# Reading a minibinder's interface with pullulanase

The starting design is a 64-residue helical minibinder aimed at a Bacillales pullulanase, or possibly one domain of it.

Target sequence: MLAISSYTVEQIRDPFGIIAGNRYEFMINLEIPEEDELYSENGVSVRAVVKEADGEVSIVTYDVMETTTQRILEFDLEDDEEEELAAFCKEHLPEG

Starting design: GRPYSAAERARRRRIIRAGRAIIEKNFEENPELVRQLLESPEVDEEIRLELLVVVSRVMRRLAQ

Modelled complex:
């Protein structure tokens, strides 16, 4: 279960009309307990690029990273965590 | 998903890094060059989207 503390989201613009549907970039800050293997004093964030079509959201790609440095952590989310991430992003899409 | 080997992920990151530099240098004055980059055969759908993230950031900066 992801413990999300805050987030930002921006719609990815396509001035050339190359892709279909809507895409968004989320930056999601996590609360990680100090005893957790993933813990970092620099903070932990997930950057997620998602696509939205017909109300459906899926994760195109994500990176787990340190918040302050943006150093990528080679950490894979479990399947249920990816589902939770997608659900969060679906619920928090910008109004348009 | 992460279907790629470590070597392939590194190659994809290098393509994205090079593309970012081209976009940041050229989008304002030569957007056609950026269009050609995005439609290049070495740029698959996932890389194209990463480069469009860069385009979006440049557009927001220019709109300030």
């Amino acid at each position: 279960m992801l413990a999300i503390s805050s987030y930002t989201v921006e719609q990815i613009r396509d001035p050339f009309g190359i892709i279909a549907g809507n895409r968004y970039e989320f930056m999601i800050n996590l609360e990680i307990p100090e005893e957790d293997e993933l813990y970092s004093e620099n903070g932990v964030s997930v950057r997620a690029v998602v696509k939205e079509a017909d109300g459906e959201v899926s994760i195109v790609t994500y990176d787990v990273m340190e918040t302050t440095t943006q150093r990528i952590l080679e950490f894979d989310l479990e399947d249920d965590e990816e589902e939770e991430l997608a659900a969060f992003c679906k619920e928090h899409l910008p109004e348009g | 998903g992460r279907p790629y080997s470590a070597a392939e992920r590194a190659r994809r990151r290098r393509i994205i890094r090079a593309g970012r530099a081209i976009i940041e240098k050229n989008f304002e004055e030569n957007p056609e060059l950026v269009r050609q980059l995005l439609e290049s055969p070495e740029v698959d759908e996932e890389i194209r989207l990463e480069l469009l993230v860069v385009v979006s950031r440049v557009m927001r900066r220019l709109a300030q």

The binder's third helix lies across the target's strands, with L49 and V53 against target I12, and salt bridges from E45, E50, R57 and R60. F27 and the second helix gather around F16 in a target loop.

All structures and binding outcomes here are computed, and none is measured. Each mutant is compared with the working design, the best so far. Residues are the binder's unless marked as the target's.

## R13K, L49Q, S56P

Q: R13 grazes target E74, L49 packs against target I12, R23, V49 and V60, and S56 hydrogen-bonds to the target's R13 backbone. What do these swaps do?

A: The mutant comes out far behind in the prediction. Q49 keeps only target R23 and V60, and P56 loses the hydrogen bond. Proline may also distort the helix, though no swap is isolated.

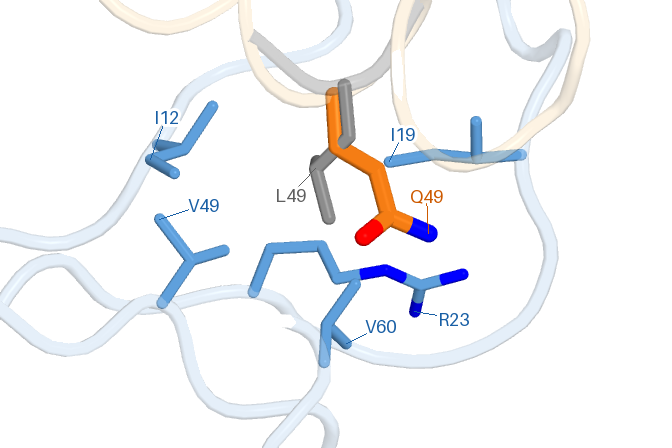
L49Q near target I12, R23, V49 and V60, with the old side chain gray, the new one orange and target residues blue. Each close-up shows one of several predicted models, with close polar atoms joined by dashes; the text follows the consensus of the predictions, so the two can differ.

## L52I, V53K, S56A

Q: L52 rests on target D14 and I19, V53 on target I12, and S56 bonds to the target backbone. How does replacing them go?

A: Binding is much less likely, by the model, which cannot place the binder reliably. Burying lysine beside target I12 could be costly, but there are no contacts to check.

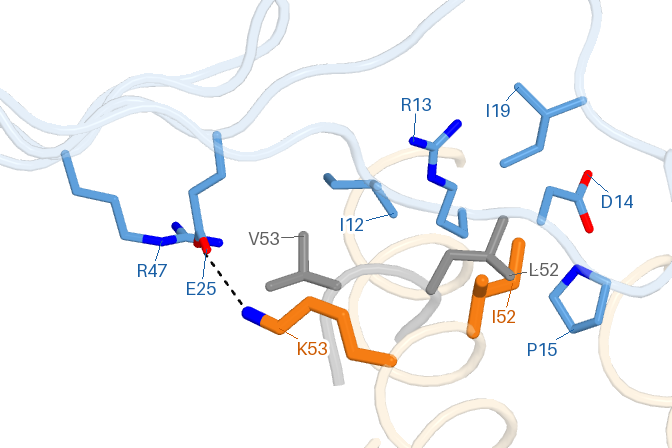
L52I and V53K with target I12, D14 and I19.

## G1D, E50K, V53I

Q: G1 brushes target E82, E50 pairs with target R47, and V53 touches target I12. What follows from these swaps?

A: The prediction puts this mutant behind. I53 still meets target I12, but D1 and K50 hold nothing, and R2 loses its bridge to target D76. Each new charge matches a nearby target charge, so repulsion may contribute.

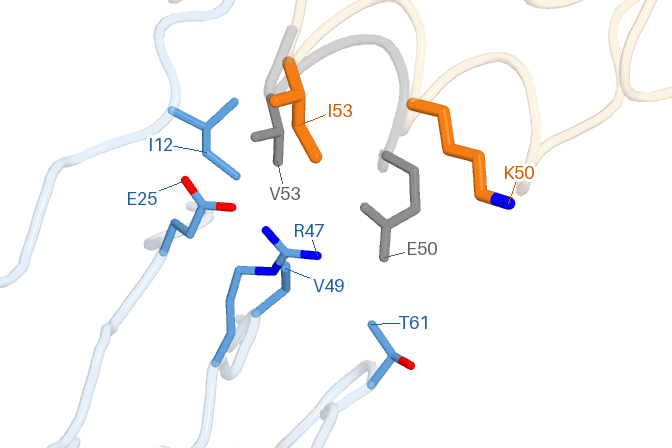
V53I and E50K with target I12 and R47.

## Y4H, P41K, M59A

Q: Y4 and P41 have no lasting target contact, while M59 covers target R13 and P15. What happens here?

A: The prediction is about level. A59 only skims target R13, while L52 and S56 pick up target I12. Methionine's packing appears dispensable here.

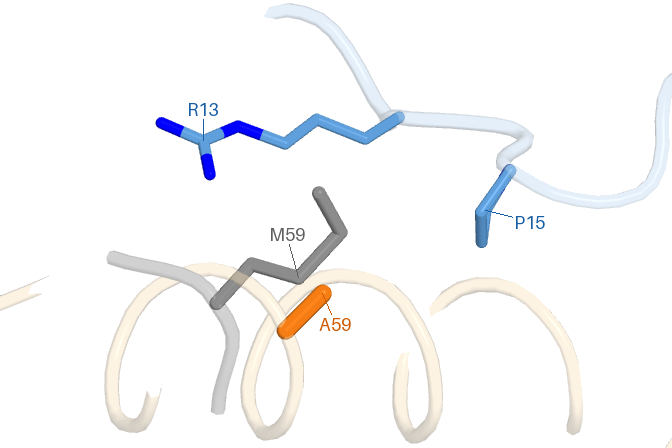
M59A with target R13 and P15.

## R57K

Q: R57 bridges to target E25 while lying near the like-charged target R47. How does lysine compare?

A: It comes out about even in the prediction. K57 keeps the bridge, suggesting that either positive side chain serves.

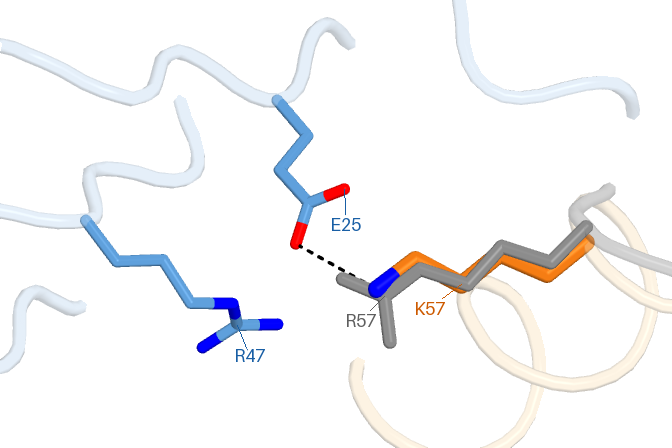
R57K with target E25 and R47.

## G1P, F27A, R60K

Q: G1 grazes target E82, F27 packs on target P15 and F16, and R60 pairs with target E10. Where does this mutant land?

A: It is far less likely to bind, by the model. K60 keeps the bridge but approaches the positive target R13, while A27 and M59 lose their packing. Removing the aromatic ring is a plausible, unisolated cause.

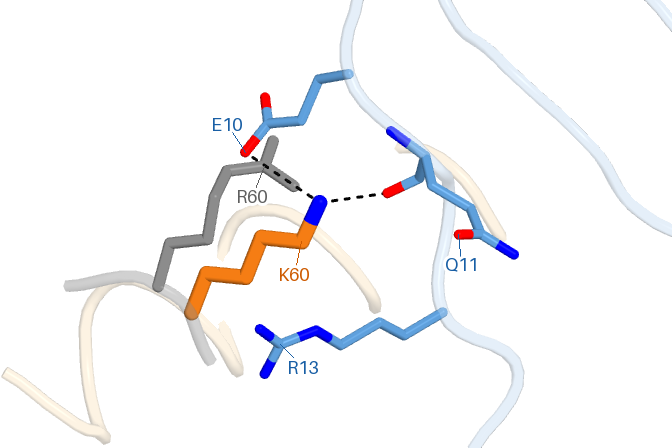
R60K with target E10, Q11 and R13.

## L52Y

Q: L52 lies against target D14 and I19. What does tyrosine do there?

A: The mutant falls behind in the prediction. Y52 adds a hydrogen bond to target D14 and reaches target F16, but L38 loses target I18. The hydroxyl-bearing ring may disturb neighboring packing, so added contacts need not help.

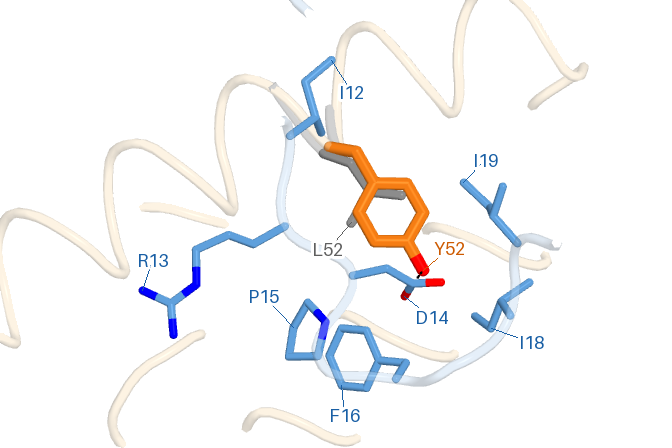
L52Y with target D14, F16, I18 and I19.

## P31L, V53R, M59Q

Q: P31 touches target F16, V53 target I12, and M59 target R13 and P15. How do their replacements fare?

A: By the model, binding becomes far less likely. L31 retains target F16 and Q59 skims target P15. R53 trades target I12 for a bridge to target E25, close to the positive target R47, which may be a poor exchange.

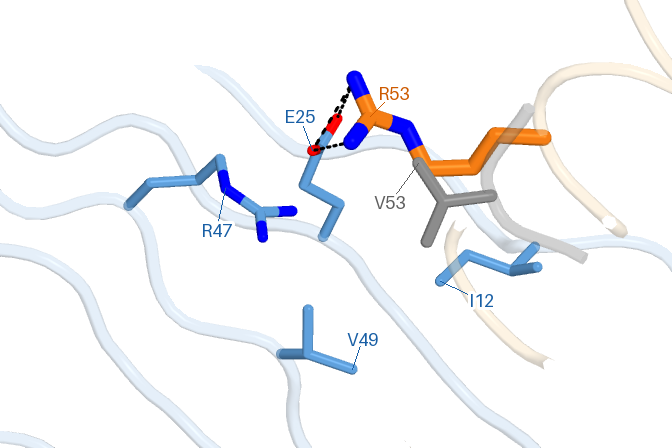
V53R with target I12, E25 and R47.

## E29N, M59A, R60A

Q: E29 has no regular partner, M59 covers target R13 and P15, and R60 bridges to target E10. What results from shortening them?

A: This mutant comes out behind in the prediction. None of the new residues holds the target. Since M59A was tolerated earlier, the lost bridge is the likelier cause.

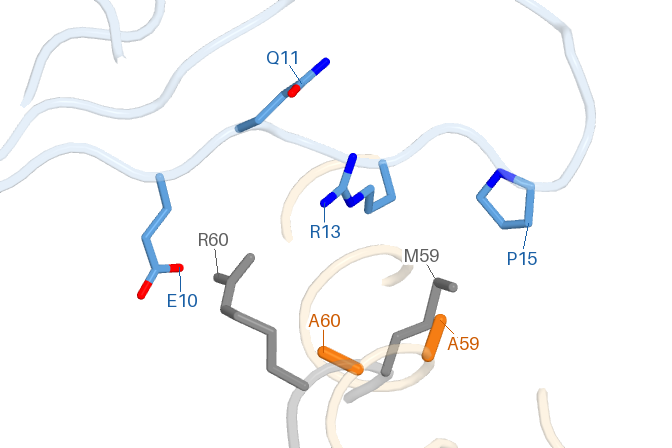
M59A and R60A with target E10, R13 and P15.

## E50W

Q: E50 pairs with target R47 but sits near the acidic target D63. What does tryptophan change?

A: The predicted standing hardly moves. W50 spreads over target R47, V49, T61 and Y62, perhaps making up for the bridge with packing.

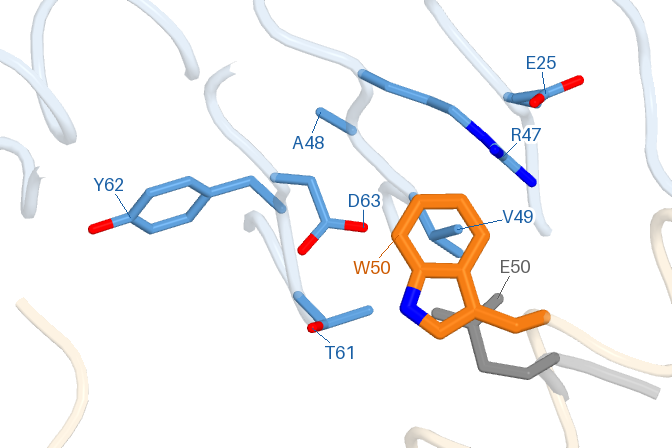
E50W with target R47, V49, T61 and Y62.

## L49A

Q: L49 contacts target I12, R23, V49 and V60. What happens with alanine?

A: The mutant is more likely to bind, by the model, and becomes the working design. A49 only brushes target V49 and V60, but E45 gains a bridge to target K51, and E46 settles on target V60 and T61. A smaller side chain may let the helix seat better.

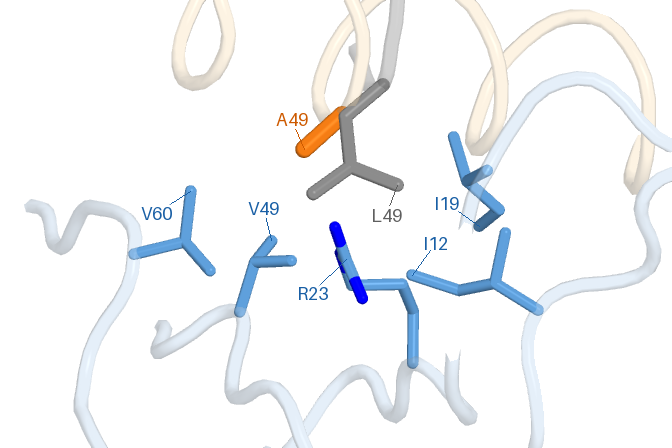
L49A with target I12, R23, V49 and V60.

## R13Y, L38V, V53L

Q: R13 now bridges to target E74, L38 packs on target F16 and I18, and V53 on target I12 and E25. How do these swaps compare?

A: They come out far behind in the prediction. L53 keeps both partners, but Y13 loses the bridge, and V38 and P31 let go of target F16. Either loss could matter.

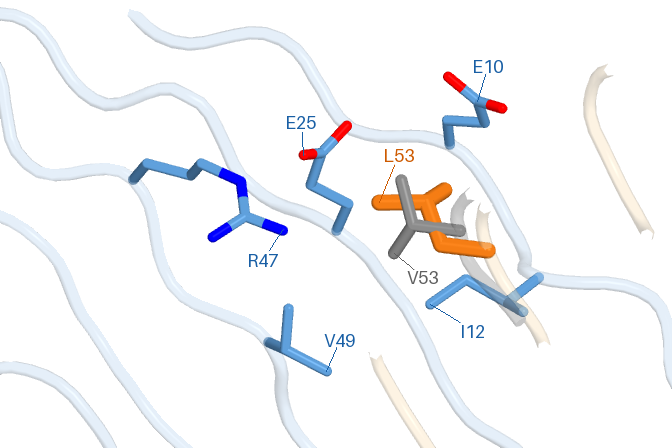
V53L with target I12 and E25.

## G1M, A49S, M59E

Q: G1 makes a backbone hydrogen bond with target L77, A49 skims target V49 and V60, and M59 covers target R13 and P15. What is the combined effect?

A: The mutant is about as likely to bind, by the model. M1 loses the backbone bond, S49 hydrogen-bonds to target R23, and E59 pairs with target R13. Gains and losses may cancel.

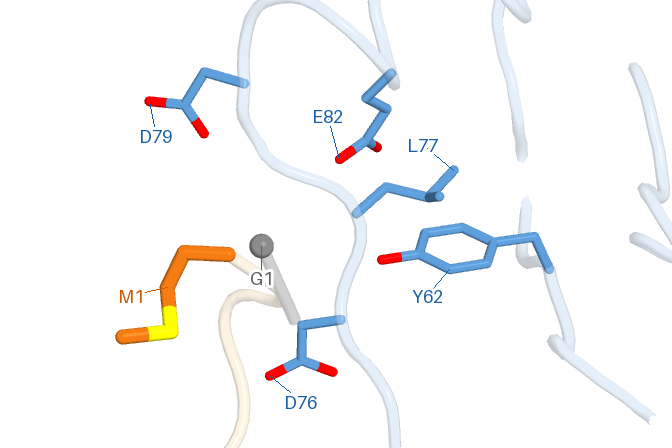
G1M with target L77 and E82.

## E46L

Q: E46 lies on target V60 and T61. How does leucine fare?

A: The prediction places it behind. L46 keeps only target T61. Glutamate may suit this partly polar surface better, though the contacts explain little.

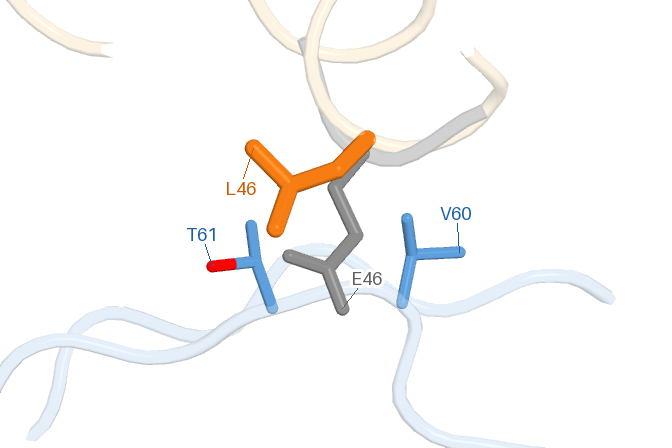
E46L with target V60 and T61.

## R13K, L52F, M59E

Q: R13 pairs with target E74, L52 touches target I19, and M59 covers target R13 and P15. What do these swaps bring?

A: The prediction is essentially unchanged. K13 loses the bridge, E59 gains one with target R13, and F52 touches target D14, I18 and I19. A ring at 52 thus seems tolerable, at least without a hydroxyl and in this company.

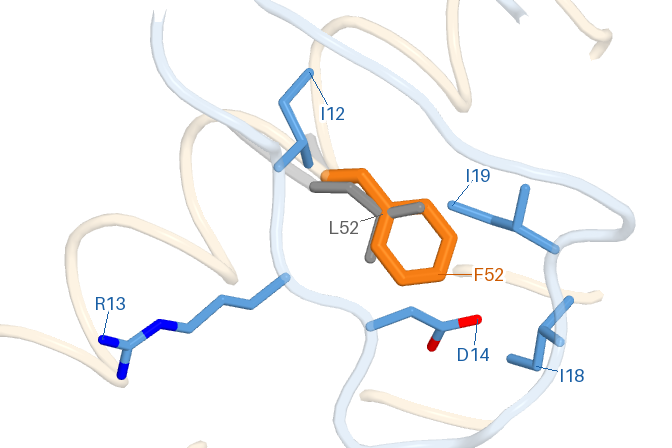
L52F with target D14, I18 and I19.

## P3R, E29H, S40G

Q: P3, E29 and S40 sit in loops without lasting target contacts. What comes of swapping them?

A: The mutant comes out ahead in the prediction and becomes the working design. R3 packs against target D76, while H29 and G40 make no steady contact. Positive charge may suit that acidic stretch, but the swaps share the credit.

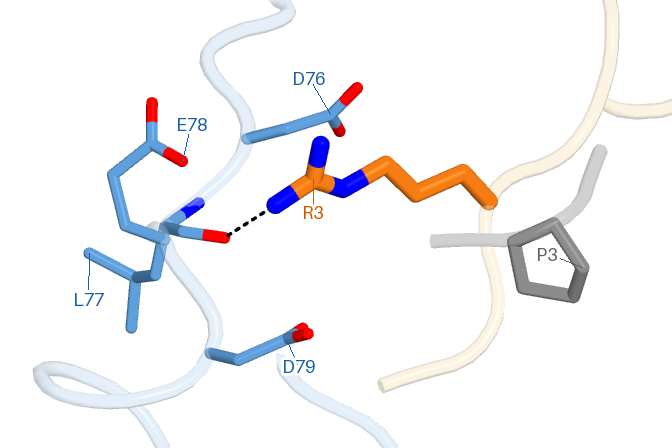
P3R with target D76, E78 and D79.

## E39D, E45H, R57V

Q: E39 rests on target I18, E45 bridges to target K51 and touches target V60, and R57 pairs with target E25. How does this mutant do?

A: It is much less likely to bind, by the model. Both bridges vanish, and D39 and H45 merely graze target I18 and V60. The lost charge pairs probably contribute.

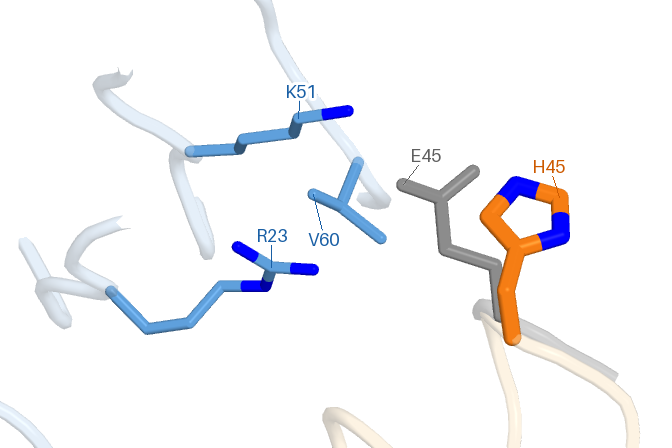
E45H with target K51 and V60.

## What this target wants

The best design carries L49A, P3R, E29H and S40G. It comes out far ahead of the start in the prediction, with a confidently modelled interface.

Final design: GRRYSAAERARRRRIIRAGRAIIEKNFEHNPELVRQLLEGPEVDEEIRAELLVVVSRVMRRLAQ

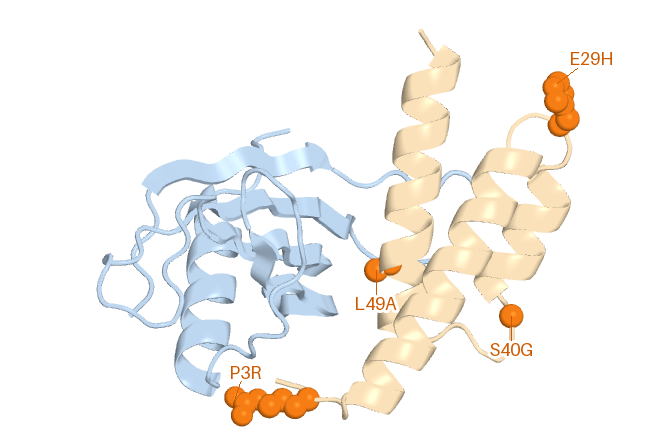
The final complex, with the target pale blue, the binder pale orange and side chains that differ from the start as orange spheres.

The predictions favor a nonpolar cradle for the target's P15, F16 and I18, built from F27, P31, V34 and L38. Along the third helix, they favor a small residue at 49, leucine at 52, and S56 bonded to the target backbone. Valine at 53 is the safest choice against target I12, although its replacements were only tried alongside other swaps.

Around this core, the predictions favor complementary charges: E45 for target K51, arginine or lysine at 57 for target E25, R60 for target E10, and arginines at 3, 9 and 13 near target E74 and D76. Position 59 looks permissive, and 50 accepts glutamate or tryptophan.

The clearest swaps to avoid are tyrosine at 52 and leucine at 46, each predicted to hurt on its own. Combined swaps also argue against proline at 56, positive charge at 53, trimming the cradle, and removing the salt bridges at 45, 57 and 60.